Nanobody substitutions against the FKBP9 isomerase domain

A loop tyrosine, flanked by glycine and valine, is the landmark of this site on the FKBP-type domain of bovine peptidyl-prolyl cis-trans isomerase FKBP9. The binder is a nanobody (VHH). All structures here are computed, and every binding verdict comes from scoring those predicted interfaces, with nothing measured.

Target sequence: GDFLRYHYNGTLLDGTFFDSSYSRNRTFDTYIGQGYVIPGIDEGLLGVCIGEKRRIVVPPHLGYGEEGRGNIPGSAVLVFDIHVIDFH

Starting nanobody: QVKLQESGGGLVQPGGSLRLSCASSVPISDDYFMGWYRQAPGKQRELVAGISGIRFTRYADSVKGRFTISRDDAKNTVFLQMNSLTTEDTAVYYCNAVPLYGGDGKKYWGQGTQVTVSS

Here is the predicted structure of the unmutated complex.
Amino acid sequence: GDFLRYHYNGTLLDGTFFDSSYSRNRTFDTYIGQGYVIPGIDEGLLGVCIGEKRRIVVPPHLGYGEEGRGNIPGSAVLVFDIHVIDFH
Amino acid sequence: QVKLQESGGGLVQPGGSLRLSCASSVPISDDYFMGWYRQAPGKQRELVAGISGIRFTRYADSVKGRFTISRDDAKNTVFLQMNSLTTEDTAVYYCNAVPLYGGDGKKYWGQGTQVTVSS
Repeated sequence: GDFLRYHYNGTLLDGTFFDSSYSRNRTFDTYIGQGYVIPGIDEGLLGVCIGEKRRIVVPPHLGYGEEGRGNIPGSAVLVFDIHVIDFH
Repeated sequence: QVKLQESGGGLVQPGGSLRLSCASSVPISDDYFMGWYRQAPGKQRELVAGISGIRFTRYADSVKGRFTISRDDAKNTVFLQMNSLTTEDTAVYYCNAVPLYGGDGKKYWGQGTQVTVSS
């Protein structure tokens, strides 16, 4: 793993917002492929380039499963719009 | 900057249980991945369990169903409940914190606590 800095918006398939790095006014900064985030994101960010905008669609088994989390219902498909700021 | 202190290790017989604690000098909210790693003599350090946010948890295959990671944000503490211990679980257990927002890529480690499973 590379260390990646990115912004993201997270929505459900119907467009309902559940999380964003923009609302925190901070990038999300961590190593990819290390299990620090849900598997769908760890896998979906492989091969990104600096400046890239990527949409990652995460099925429930690579996200929060049948149980969900907080404002994410069970068996939810998650949509992440990612803007890669930097990596090294 | 982030100081982590492990406790709760010790000697236990096979089949026994231990509960490890990791106290943090800073709040350990959604802003951190918190992990328990272990290292047996002559072996590489391995992730045992991790917790990110409120409910996302991850376990090594060798400990699934036996170990549970949890956290208490009011006490700035992460726990590892270890049940059905075997001699293969003998290792130094380390607490780890990884900032997820606005970080510089640094990972923070405790000094470790020894777990020994022996008859």

Numbering runs sequentially along each chain, without an antibody scheme. At the start, the nanobody's F33, V98 and K107 surround that tyrosine, target Y36. CDR2 lies along the target loop containing it, while CDR3 follows target residues 27 to 31. Every substitution is in the nanobody, and each step is compared with the reference, meaning the best design so far.

1. S52->Y with G102->R makes predicted binding weaker. In CDR2, S52 hydrogen-bonds to the backbone of target Y36, and in CDR3 the backbone of G102 bonds to target T27 and D29. The variant has no reliable pose. Bulky side chains may crowd these close approaches, but either substitution could be responsible.

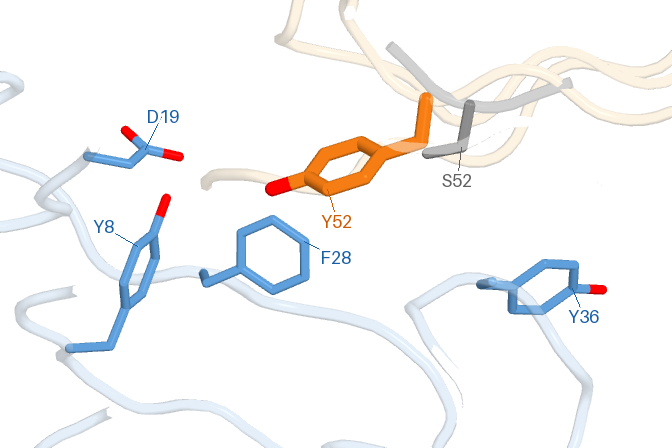
S52->Y near target Y8, D19, F28 and Y36, with the old side chain gray, the new one orange and target residues blue. Dashes in these pictures mark polar contacts in a single prediction; the text follows the consensus of the predictions, so the two can differ.

2. G103->P is computed to be unfavorable. This CDR3 glycine uses its backbone to hydrogen-bond with target R5 and D29, and with proline the complex cannot be placed with confidence. Proline lacks an amide hydrogen and restricts the backbone, either of which could disturb those bonds.

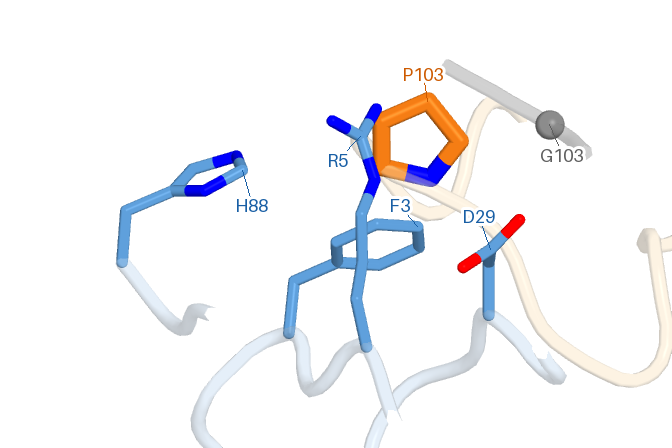
G103->P overlaid on the reference pose, near target F3, R5 and D29.

3. With G53->Y, computed binding goes up. The CDR2 glycine has no consistent contact, whereas tyrosine rests against target F28 and V37 and bonds through its backbone to target Y64. Neighboring I54 also reaches target I72. The ring probably fills unused hydrophobic space, and this design becomes the reference.

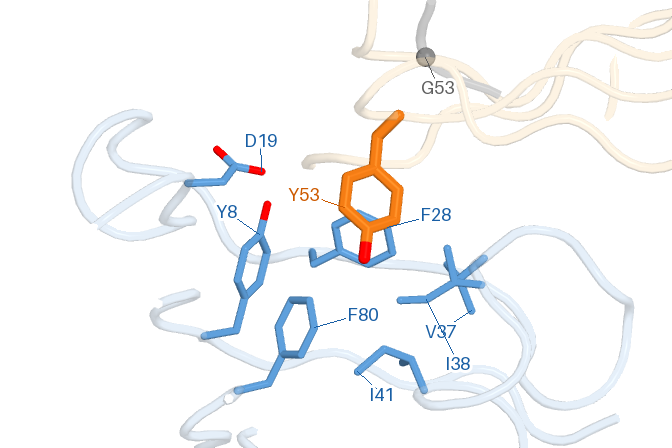
G53->Y among target Y8, F28, V37 and I38.

4. S52->D plus T57->G scores far below the reference. These CDR2 substitutions replace the serine bonded to target Y36 and a threonine that only grazes target R69, and no dependable pose results. Aspartate may sit poorly beside a backbone carbonyl, or glycine may loosen the loop.

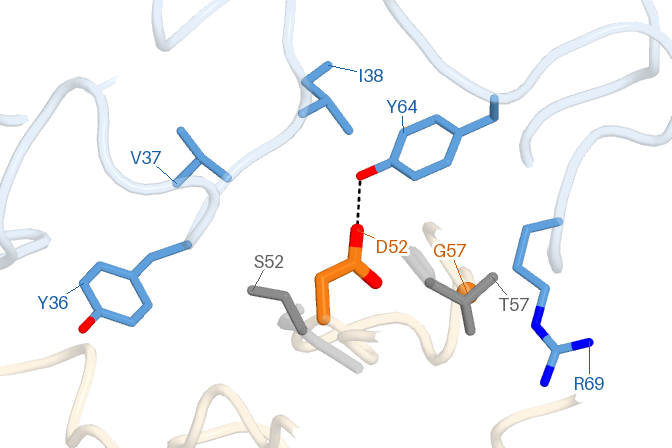
S52->D and T57->G with target Y36, V37 and R69.

5. F33->D is predicted to be very harmful. The CDR1 phenylalanine lies against target Y36, and the model cannot settle on a complex once it is replaced. A short, charged side chain is presumably a poor stand-in for ring-to-ring packing.

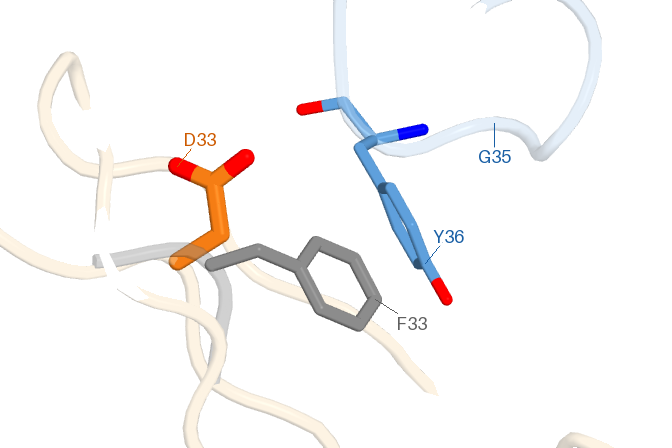
F33->D overlaid on the reference pose, beside target G35 and Y36.

6. For G102->S with G103->P, predicted binding is much weaker. Both glycines make backbone hydrogen bonds to target D29, and G102 also bonds to target T27. The variant's placement is uncertain. Since this proline is unfavorable alone in step 2, little can be concluded about the serine.

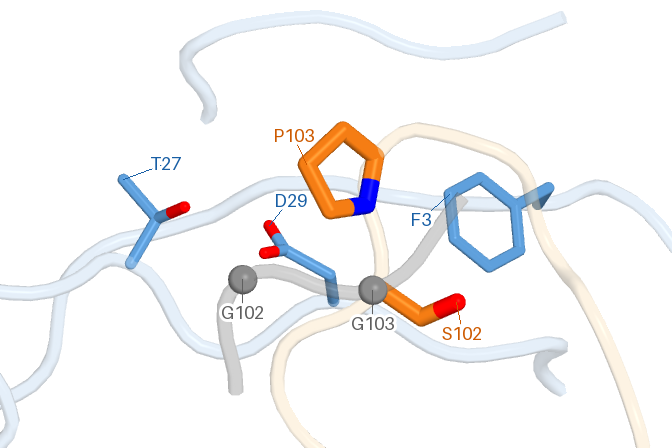
G102->S and G103->P overlaid on the reference pose, near target T27 and D29.

7. F33->Q and P99->A send computed binding sharply down. Glutamine removes the ring that meets target Y36, while alanine replaces a CDR3 proline that just brushes target D29 and T30. No trustworthy pose emerges. Step 5 makes the lost ring a suspect, although proline may also help shape CDR3.

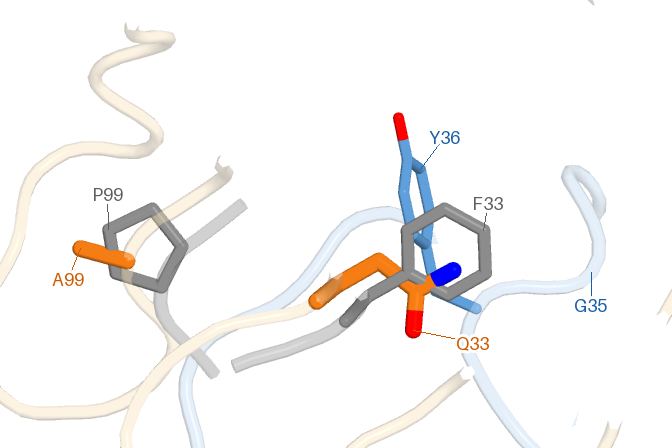
F33->Q and P99->A, with target G35 and Y36.

8. Y101->R with K107->V scores below the reference. In CDR3, Y101 hydrogen-bonds to target Y8 and R24 and leans on target R24, R26 and F28. K107 lies across target Y31 and Y36, bonding to the latter. The variant lacks a clear binding mode, perhaps because arginine meets like charges or because valine has too little reach.

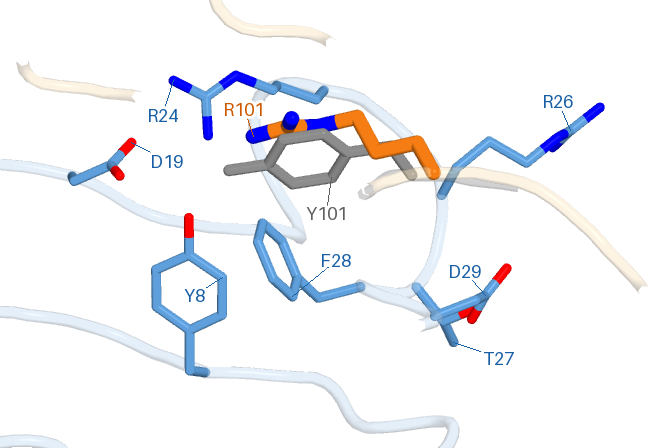
Y101->R near target Y8, R24, R26 and F28.

9. F33->Y with Y53->G is computed to be strongly unfavorable. The reference rings touch target Y36 and target F28 and V37, respectively, and the variant has no convincing pose. It amounts to the starting design, which does dock, plus one hydroxyl at position 33. That suggests a tight fit there, where being aromatic is not enough.

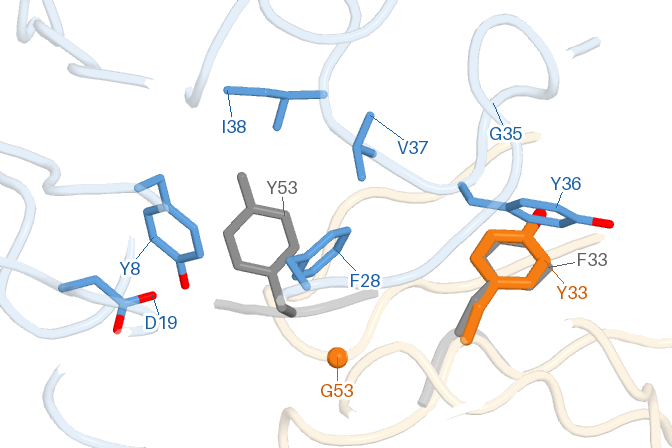
F33->Y and Y53->G with target F28, Y36 and V37.

10. Predicted binding is weaker with Y53->G and R55->F. Glycine gives up the tyrosine's contacts, and I54 loses its packing against target F18, Y64 and I72. F55, in CDR2, keeps the arginine's packing and backbone bond with target R69. The loss therefore probably comes from undoing step 3.

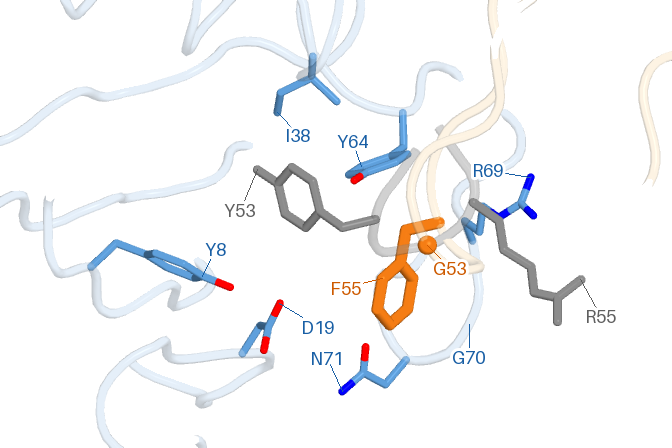
Y53->G and R55->F with target Y8, Y64 and R69.

11. S52->V is predicted to be harmful. Valine touches target Y36 and V37 but cannot make serine's hydrogen bond. Y53 gains a bond to target D19, yet R55 loses its backbone bond to target R69 and F56 leaves target V37. A small hydroxyl seems to position CDR2 better than a branched hydrophobic group.

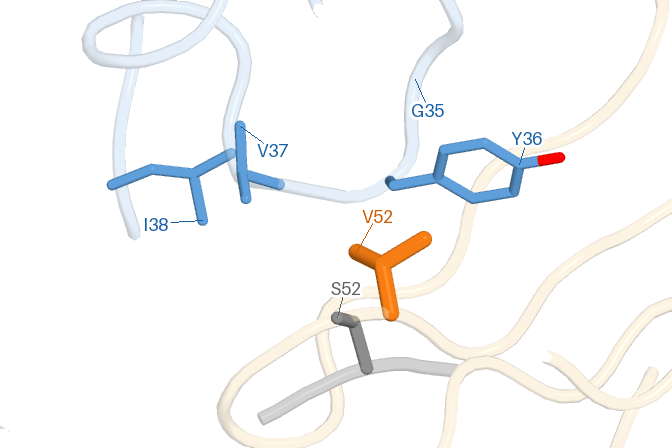
S52->V beside target Y36, V37 and I38.

12. F56->M together with Y101->M scores well below the reference. In CDR2, F56 nestles against target V37, I38, P39 and Y64, while Y101 sits by target R24, R26 and F28. The complex becomes uncertain. Flexible methionines may fill these spaces less well than flat rings, though the two effects cannot be separated.

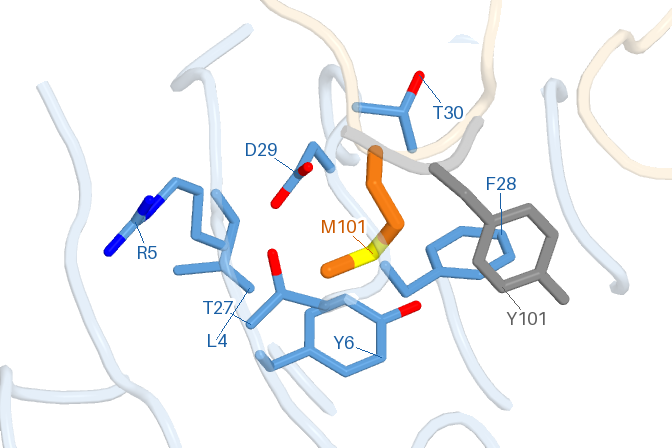
Y101->M overlaid on the reference pose, near target T27, F28 and D29.

13. With R55->S and G105->P, predicted binding is much stronger. Serine keeps both contacts with target R69 while removing a positive charge beside it. In CDR3, proline retains the backbone bond to target Y31, adds packing on target F3 and may stiffen the loop. Y53 trades target V37 for contacts with D19 and R24, as Y101 loses its bonds to target Y8 and R24. Neither substitution can be credited alone, and both enter the reference.

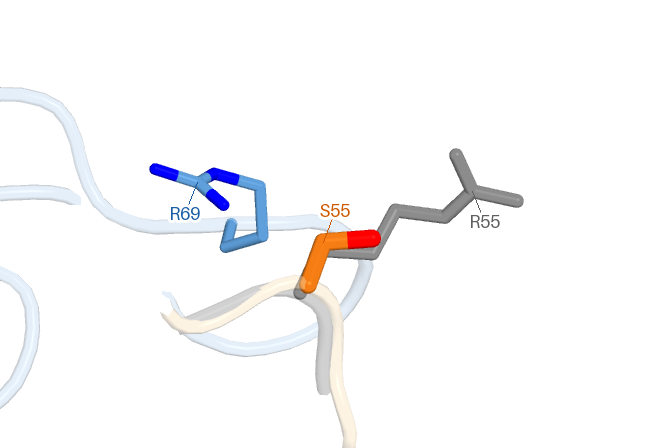
R55->S next to target R69.

14. I54->L is predicted to be harmless, scoring about level with the reference. Isoleucine touches target F18, D19, Y64 and I72 and bonds through its backbone to Y64. Leucine keeps only the Y64 packing, while Y53 picks up target Y8. The contacts do not explain why so little changes, and the reference keeps I54.

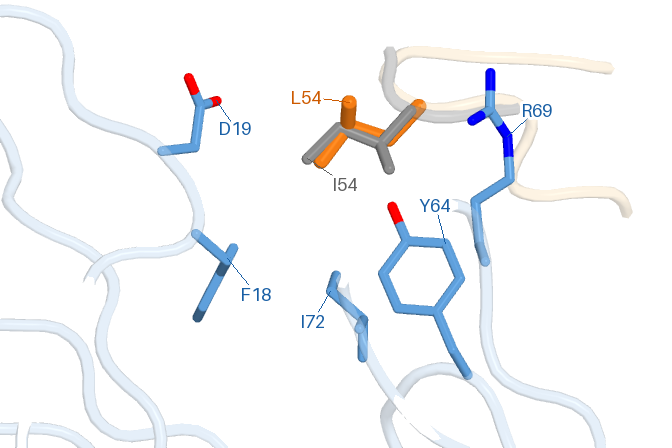
I54->L among target F18, D19, Y64 and I72.

15. F56->W with G103->R is computed to be favorable. Tryptophan covers the same target V37, I38, P39 and Y64 with a larger ring. Arginine gives up glycine's backbone bond to target D29 and packs against target R5 despite their like charges. Nearby, V98 gains target Y31, P99 gains target F3, and Y101 pairs backbones with target D29. Fuller packing or a resettled CDR3 could explain the gain, and both substitutions are carried forward.

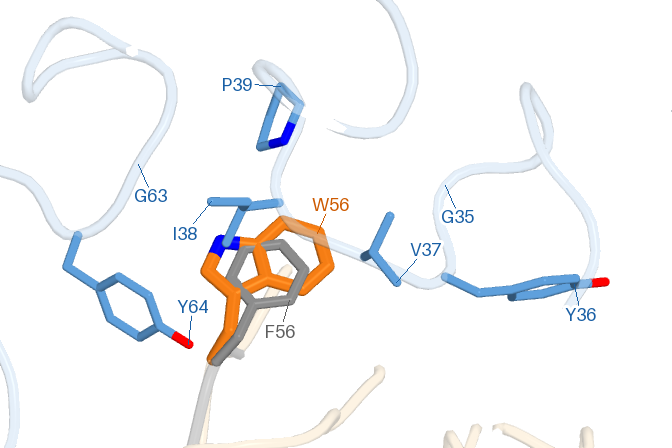
F56->W against target V37, I38, P39 and Y64.

16. Computed binding goes down steeply with F33->K and P105->A. Lysine replaces the ring on target Y36, and alanine replaces a proline that now touches target F3 and H88. No pose is credible. This fits the earlier sensitivity of position 33, but the proline's loss may contribute.

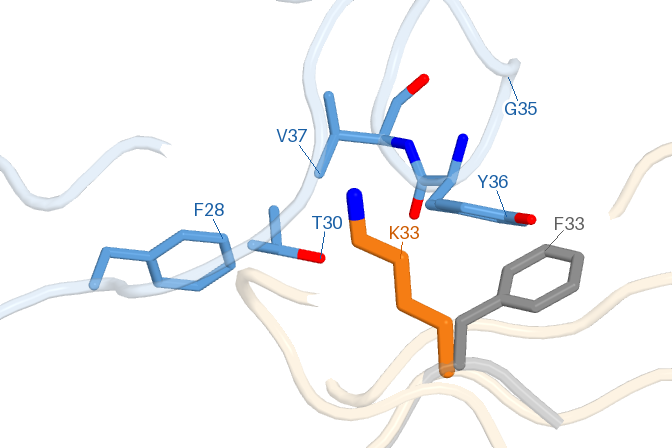
F33->K overlaid on the reference pose, near target F28, Y36 and V37.

17. L100->Q plus G102->V is predicted to be highly harmful. In CDR3, L100 packs against target F28 and T30, and both original residues make backbone bonds to target D29. The variant cannot be docked reliably. Glutamine puts a polar group on a hydrophobic contact and valine restricts the backbone, so either could upset the pairing.

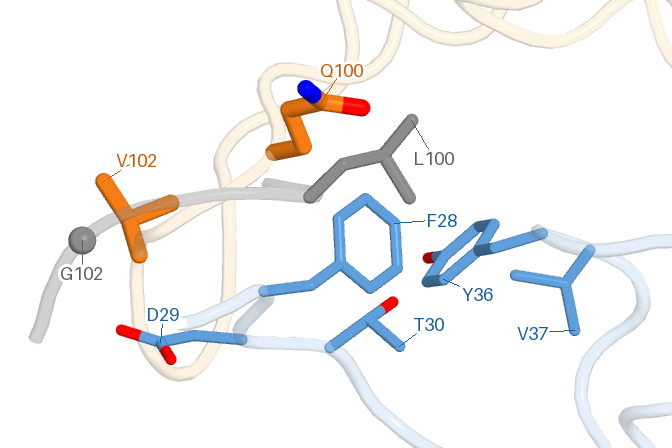
L100->Q and G102->V with target F28, D29 and T30.

18. D30->S with L100->V scores far below the reference. In CDR1, serine forms hydrogen bonds to target R26, which aspartate hardly reaches, and valine keeps leucine's partners. However, S52 loses its bond to target Y36, Y53 its bond to target Y64, and I54 its packing on target D19. The cost seems to fall on CDR2, though the local contacts do not show why.

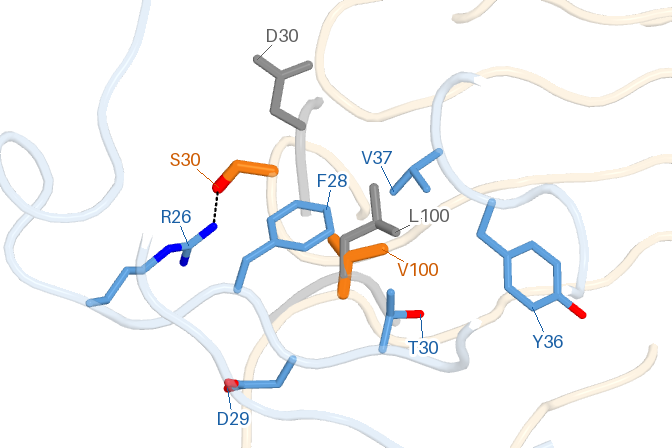
D30->S and L100->V with target R26, F28 and T30.

19. R58->H makes predicted binding much weaker. This CDR2 arginine hydrogen-bonds to the backbone of target G35, whereas histidine makes no lasting contact, probably because it is too short. Y53 and I54 gain packing on target Y8 and F18, but V98 and P99 lose their contacts with target Y31, F3 and T30.

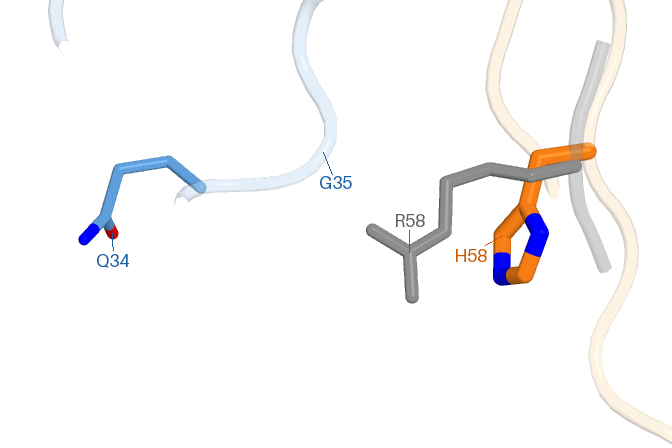
R58->H near target Q34 and G35.

The best design overall comes from step 15 and carries G53->Y, R55->S, F56->W, G103->R and G105->P. Its predicted binding is far stronger than the starting design's, and its modelled interface is confident.

Final nanobody: QVKLQESGGGLVQPGGSLRLSCASSVPISDDYFMGWYRQAPGKQRELVAGISYISWTRYADSVKGRFTISRDDAKNTVFLQMNSLTTEDTAVYYCNAVPLYGRDPKKYWGQGTQVTVSS

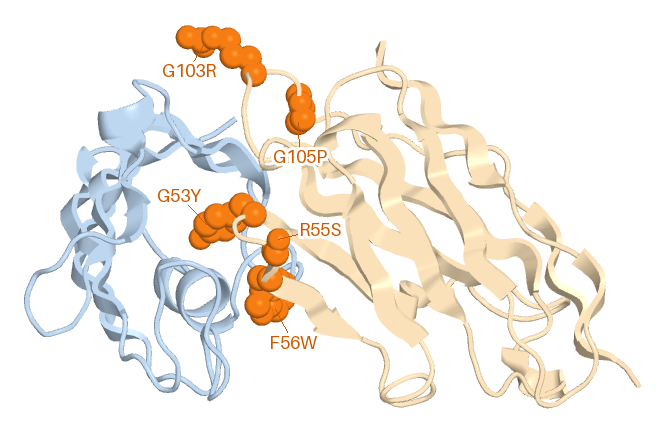
The whole final complex, with the target pale blue, the nanobody pale orange and the changed side chains as orange spheres.

For this target, the predictions favor phenylalanine at nanobody position 33 against target Y36, with small, polar S52 and long R58 bonding to the backbone of the same target loop. They favor tyrosine at 53 against target F28 and a large ring at 56 over target V37, I38, P39 and Y64. Position 54 accepts isoleucine or leucine. S55 with P105 and W56 with R103 are supported as pairs. CDR3 is best left pairing with target D29 through L100, Y101 and G102, although those residues are only changed alongside others. The predictions argue against replacing F33, even with tyrosine, trading away the hydrogen bonds at 52 or 58, returning 53 to glycine, or putting proline at 103.